Substitutions in a nanobody designed against PCu(A)C

Target, the bacterial copper chaperone PCu(A)C: MKRLSFFLIFFSLIASGNANAHIEVSNSWARLIPNGMGALFLEIQNSHSEPDILIKASSPNAKSVMIHKTERKNNITSMQHLMKGINIPANGNISLKPGSYHIMLSGLDKSLELGDKIEVTLEFNKNKSITVQPVLKIKPPIYN

Starting nanobody, numbered sequentially along the chain: EVQLVESGGGLVQAGGSLRLSCVASGILVESLFMAWYRQPPGNERDWVATIYQGRIDYADSVKGRFTVSRDNAKNTLYLQMNSLEPEDTATYYCWDLFIDIWGQGTLVTVSS

All structures and outcomes below are computed predictions, plausible but unverified by measurement.

1. The starting nanobody is the first baseline. Its G26, in CDR1, makes a backbone-to-backbone hydrogen bond with target T77. How does the G26I mutant stack up against the baseline on binding? Prediction: Far behind it, so glycine stays. The mutant cannot be placed reliably on the target. Glycine may allow a backbone shape or a close approach that branched isoleucine cannot manage.

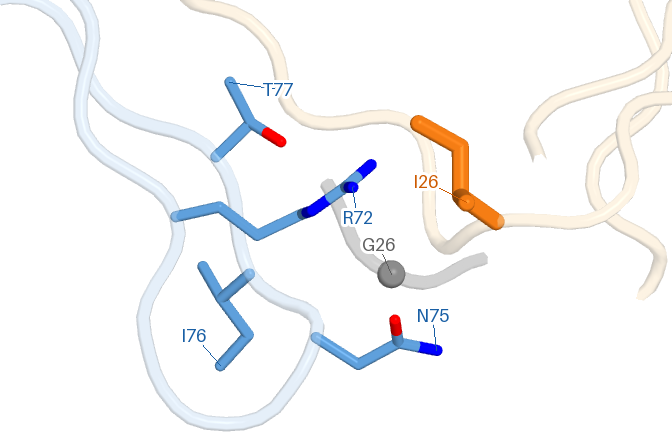
G26I, with the old residue in gray, the new one in orange and target R72, N75, I76 and T77 in blue. Throughout, dashed lines are the polar contacts of just the one model drawn; some don't hold up in repeat predictions, and the text doesn't count them.

2. The binder's I27, also in CDR1, rests against target T77. How is the thermodynamic favourability of binding affected by I27Y? Prediction: It goes down, and the baseline stands. Tyrosine still meets target T77, and binder L32 and Y52 gain contact with target M79 and M104, respectively. Binder T50, however, trades its hydrogen bond to target N35 for packing. The larger ring may shift how the nanobody sits.

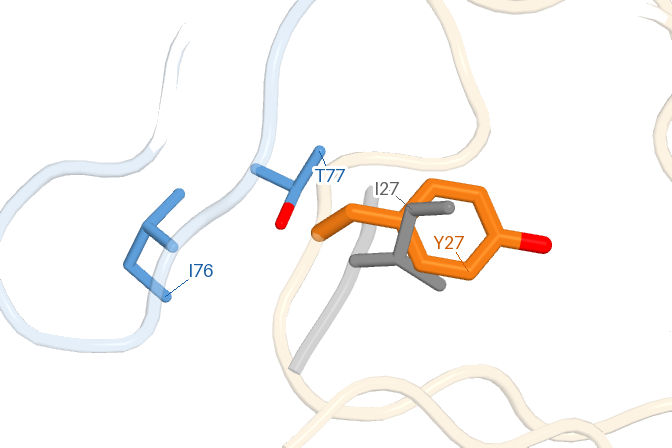
I27Y beside target I76 and T77.

3. In CDR1, binder S31 grazes target S78 and M79, while binder L32 has no lasting contact. Would S31E with L32F help or hurt the interaction? Prediction: Help, and this mutant becomes the baseline. E31 remains peripheral, F32 lies against target T77 and S78, and binder Y52 reaches target M104. The aromatic ring plausibly fills unused space, though neither substitution is tested alone.

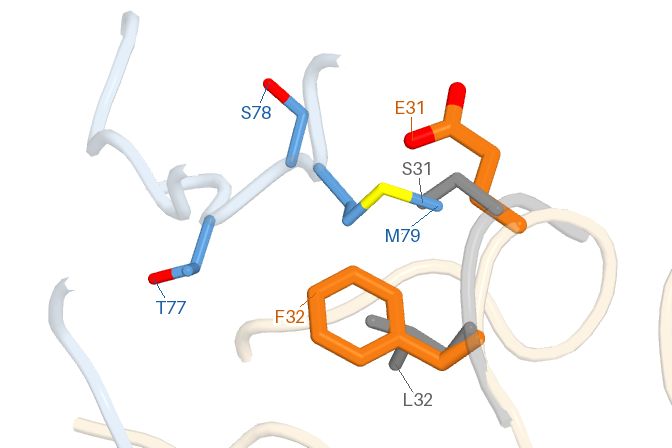
S31E and L32F with target T77, S78 and M79.

4. In this baseline, binder I27 still leans on target T77. Does I27Y push affinity up or down here? Prediction: Down, so isoleucine is kept. Tyrosine retains the contact, but binder R55 loses its hydrogen bond to the backbone of target N35. In both backgrounds, then, the ring seems to disturb bonding elsewhere in the interface.

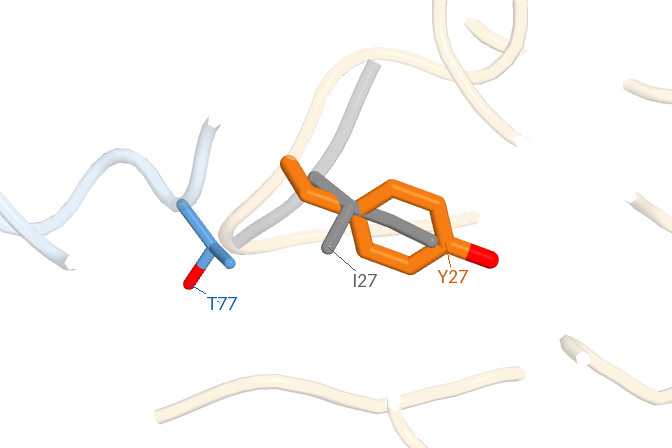
I27Y next to target T77.

5. Binder L97, in CDR3, nestles among target R31, I33 and A39. With L97S, is binding tightened or loosened? Prediction: Greatly loosened, by the look of it, and leucine stays. No dependable bound arrangement emerges. Small, polar serine probably cannot cover the largely nonpolar patch that leucine occupies.

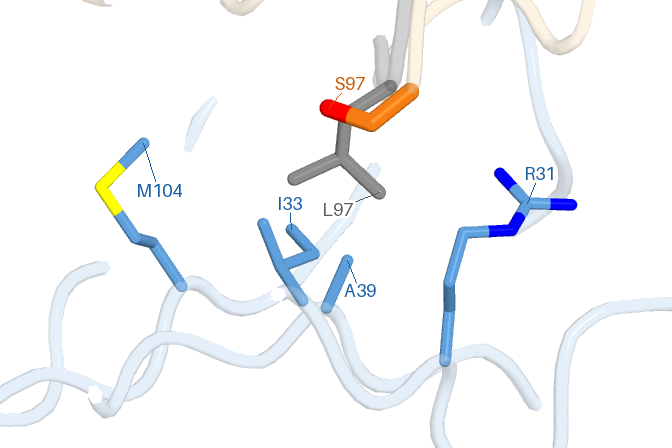
L97S among target R31, I33, A39 and M104.

6. Binder I99, in CDR3, presses on target T77. Is the I99Q mutant likely to gain or lose affinity? Prediction: Likely to lose it, leaving the baseline unchanged. Glutamine only skims target T70, T77, P98 and G99, although binder F32 gains contact with target T70. A flexible polar side chain appears to be a poor replacement for compact hydrophobic packing.

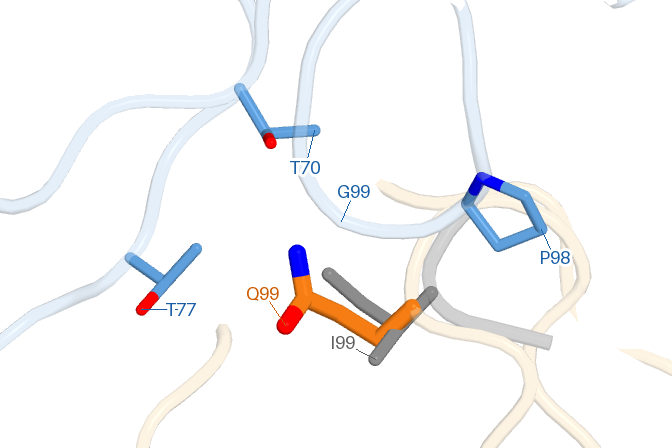
I99Q with target T70, T77, P98 and G99.

7. Binder W95, in CDR3, lies against target R31 and I33. How does W95M compare with the baseline on binding? Prediction: It falls behind, so tryptophan remains. Methionine merely brushes target R31, and binder Y52 loses contact with target M37. Binder L97 gains a backbone hydrogen bond to target R31 and binder F98 reaches target A39, but these apparently cannot make up for the broad indole surface.

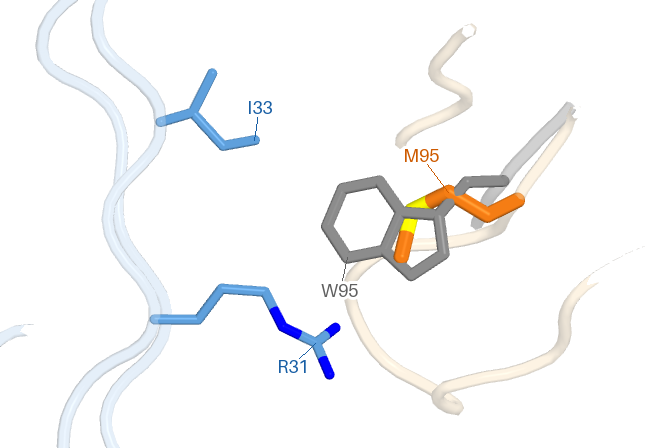
W95M beside target R31 and I33.

8. Binder D57, in CDR2, both touches and hydrogen-bonds to target N35. What does D57E do to the thermodynamic favourability of binding? Prediction: It goes down, and aspartate is retained. Glutamate keeps these interactions, but binder R55 loses its bond to the backbone of target N35, and binder Y52 leaves target M37. Accommodating the extra methylene may displace these CDR2 neighbours.

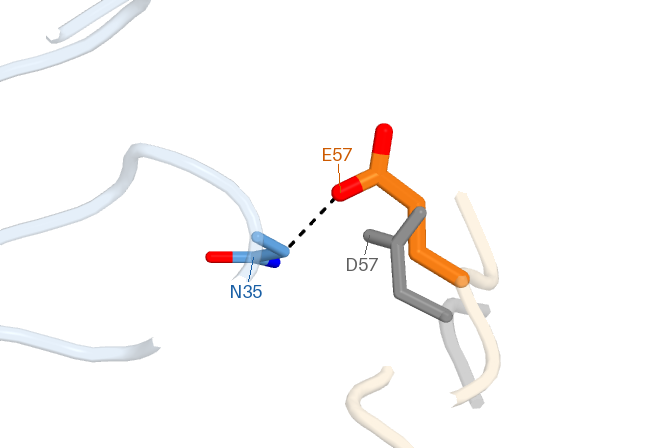
D57E next to target N35.

9. Binder F33, in CDR1, contacts target I33, M37 and M104. Would F33I help or hurt the interaction? Prediction: Help, so it joins the baseline. The new isoleucine keeps only target M37. Binder T50 now packs against target I33 and N35, giving up its hydrogen bond to the latter, and binder L97 reaches target G38. A smaller hydrophobic residue may let its neighbours settle closer.

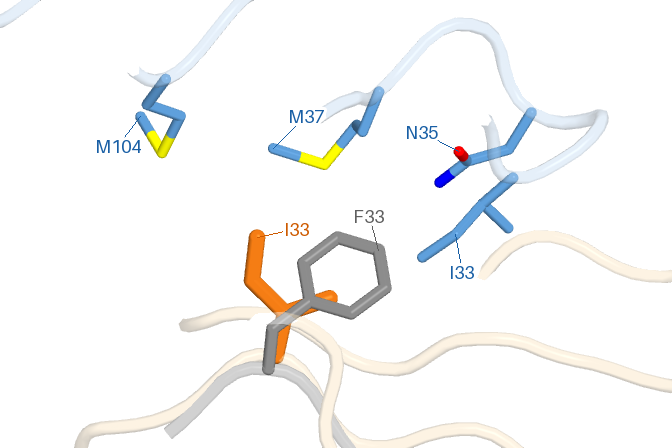
F33I with target I33, N35, M37 and M104.

10. Binder L28, in CDR1, now only grazes target I76 and T77, while binder I99 rests on target T77. Do L28I and I99R together move affinity up or down? Prediction: Sharply down, and neither is kept. I28 meets target I76, R99 hydrogen-bonds to target T77, and binder E31 engages target S78 and M79. However, binder L97 loses target G38 and A39, and binder D100 loses target P98. Disrupted CDR3 packing may outweigh the gains, though the two substitutions' effects cannot be separated.

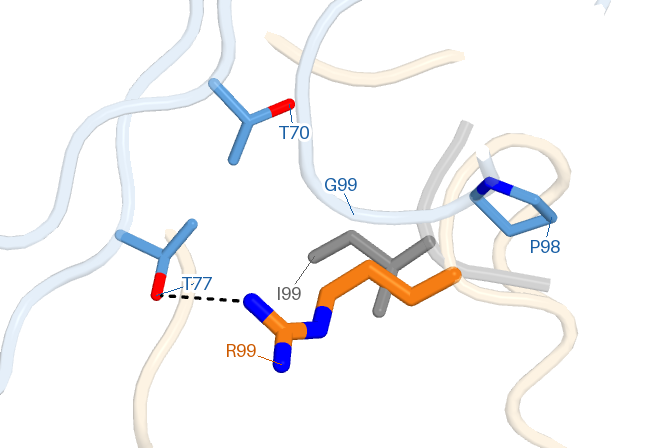
I99R among target T70, T77, P98 and G99.

11. Valine is one carbon smaller than the isoleucine with which binder position 99 meets target T77. With I99V, does binding tighten or loosen? Prediction: It appears to loosen, so I99 stays. Valine makes only glancing contact with target T77, P98 and G99. Hydrophobic character alone seems insufficient without isoleucine's reach.

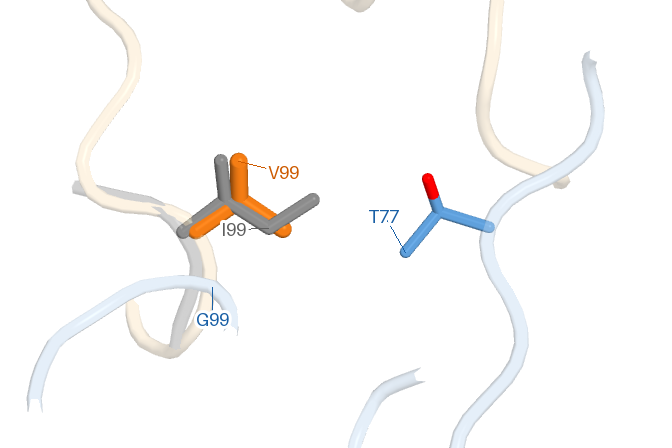
I99V beside target T77 and G99.

12. Binder T50, in CDR2, sits against target I33 and N35. Binder D100, in CDR3, contacts target R31, P98 and P141 and forms a salt bridge with that arginine. Is a mutant with T50R and D100S likely to gain or lose affinity? Prediction: Likely to lose a great deal, and the baseline holds. No trustworthy complex is obtained, so contacts cannot explain the result. Arginine may crowd the space threonine occupies, but either substitution could contribute.

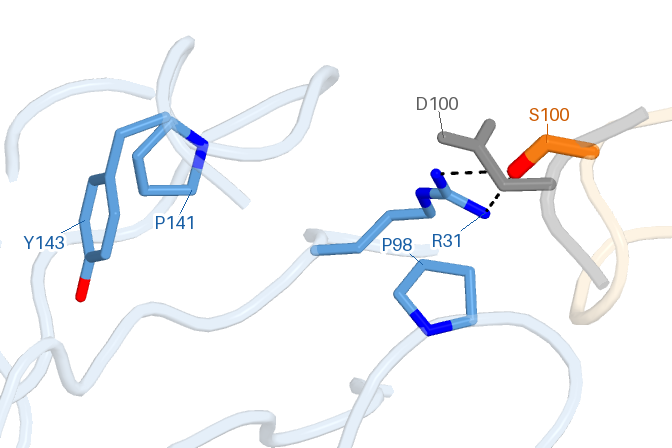
D100S with target R31, P98, P141 and Y143.

13. Binder D100 pairs with target R31 and lies along target P98 and P141. Where does D100G stand against the baseline on binding? Prediction: Ahead of it, and it is carried forward. Glycine scarcely reaches target R31, but the backbone of binder F98 now hydrogen-bonds to that arginine instead of target G99. Binder G26 gains a backbone bond to target T77, and binder I33 meets target M104. Added backbone freedom may be worth more than the salt bridge.

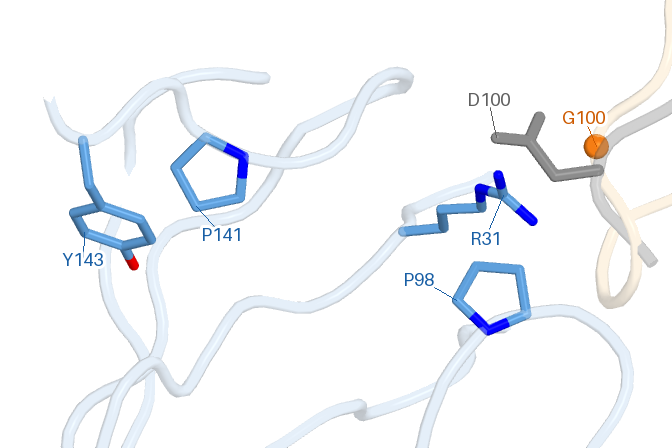
D100G near target R31, P98, P141 and Y143.

14. Binder I33 touches target M37 and M104, and binder D57 bonds to target N35. How do I33F and D57N together affect the thermodynamic favourability of binding? Prediction: It goes down, and both are dropped. F33 contacts target I33 and M37, while N57 hardly reaches target N35, which binder T50 now hydrogen-bonds to instead of packing against. Binder Y52 moves from target M37 to M79, and binder G26 loses its bond to target T77. The result fits the earlier preference for isoleucine, although D57N may share responsibility.

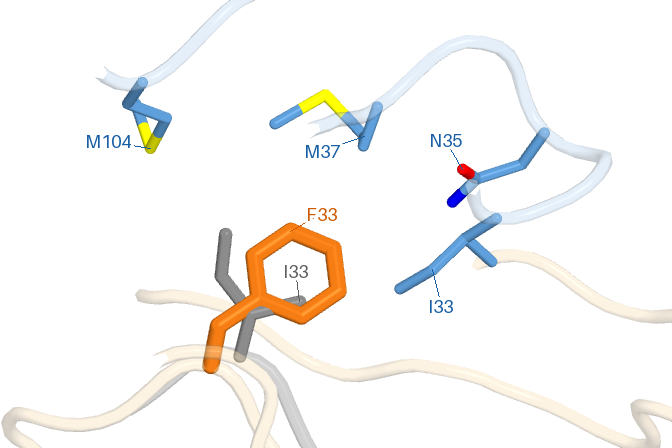
I33F among target I33, N35, M37 and M104.

15. Binder D57 lies against target N35 and hydrogen-bonds to it. Would D57Y help or hurt the interaction? Prediction: Neither, really, so the baseline keeps aspartate. Tyrosine rests on target N35 without the hydrogen bond, while binder T50 gains one to the same residue. That exchange may compensate, and a negative charge appears dispensable here.

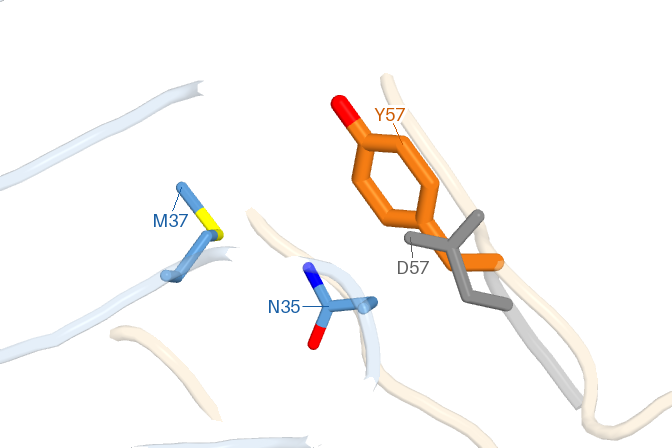
D57Y beside target N35 and M37.

16. Binder I27 now lightly touches target T77, and binder T50 sits against target I33 and N35. Do I27P and T50H push affinity up or down? Prediction: Far down, and neither is adopted. The mutant's position on the target is too uncertain to interpret. Proline could distort CDR1, or histidine could be too bulky, but the pair does not distinguish these causes.

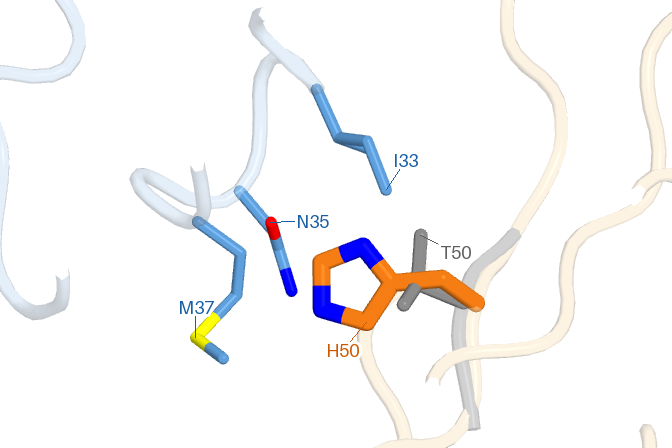
T50H, overlaid on the baseline's pose, with target I33, N35 and M37.

17. Binder L97 contacts target R31, I33, M37, G38 and A39, and its backbone bonds to that arginine, which binder G100 only skims. With L97F and G100N, is binding tightened or loosened? Prediction: Much loosened, it seems, so the baseline stands. F97 keeps these interactions except with target M37, and N100 settles against target R31. Binder I33 loses target M104, and binder F98 loses its backbone bond to target R31. Extra bulk, lost glycine flexibility or both may reshape CDR3.

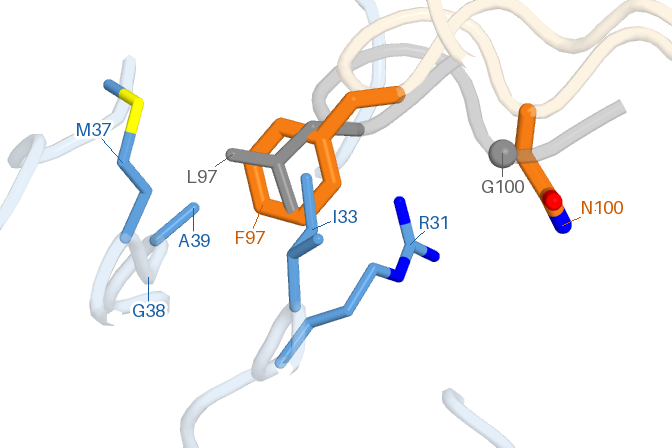
L97F and G100N with target R31, I33, M37, G38 and A39.

18. Binder L28 rests on target I76. Binder F98, in CDR3, contacts target A39, M79, H102 and M104, with a backbone bond to target R31. Is a mutant with L28R and F98I likely to gain or lose affinity? Prediction: Likely to gain it, and both enter the baseline. R28 only brushes target I76 and T77, while I98 keeps just the backbone bond and contact with target H102. These reduced contacts do not explain the gain, and neither substitution can be credited alone.

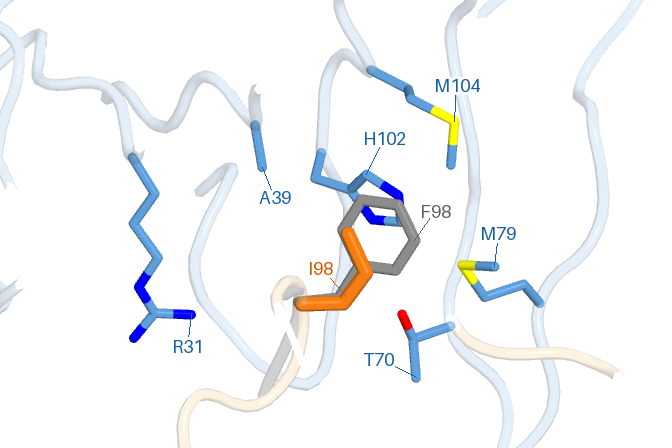
F98I with target R31, A39, T70, M79, H102 and M104.

The best design overall carries L28R, S31E, L32F, F33I, F98I and D100G. Its interface is modelled with confidence, and it is predicted to bind far better than the starting nanobody.

Final sequence: EVQLVESGGGLVQAGGSLRLSCVASGIRVEEFIMAWYRQPPGNERDWVATIYQGRIDYADSVKGRFTVSRDNAKNTLYLQMNSLEPEDTATYYCWDLIIGIWGQGTLVTVSS

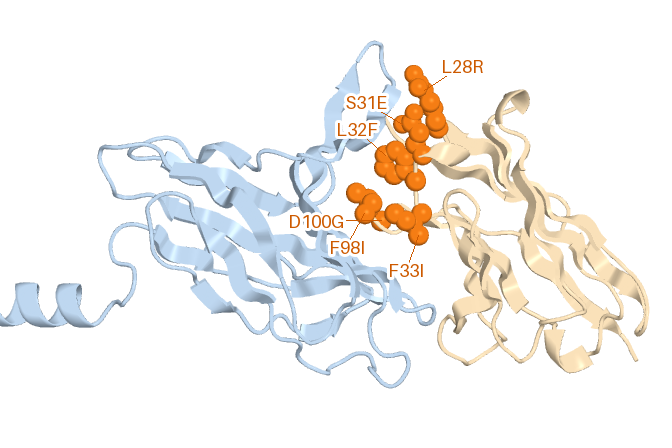
The whole final complex, with the target in pale blue, the binder in pale orange and side chains that differ from the start as orange spheres.

Against this target, the predictions favour hydrophobic side chains of well-matched size. In CDR3, binder W95 and L97 cover the patch around target R31 and I33, while the backbones of binder residues 97 and 98 hydrogen-bond to that arginine. Isoleucine is preferred at binder position 99, and glycine over aspartate at 100. In CDR1, they favour binder G26 and I27 against target T77, and isoleucine over phenylalanine at binder position 33, near target M104. Binder F32, along target T77 to M79, and binder I98, against target H102, are supported only as members of paired substitutions. Binder W47, T50, R55 and D57 surround target N35, with tyrosine tolerated at 57 but glutamate disfavoured.

The predictions argue against shrinking binder residues 95, 97 or 99, making 97 or 99 polar, or enlarging 26 or 27. Bulky residues at binder positions 50 and 97 are also suspect, though seen only in double mutants. Overall, they favour a close fit across the loops over any added contact or salt bridge for its own sake.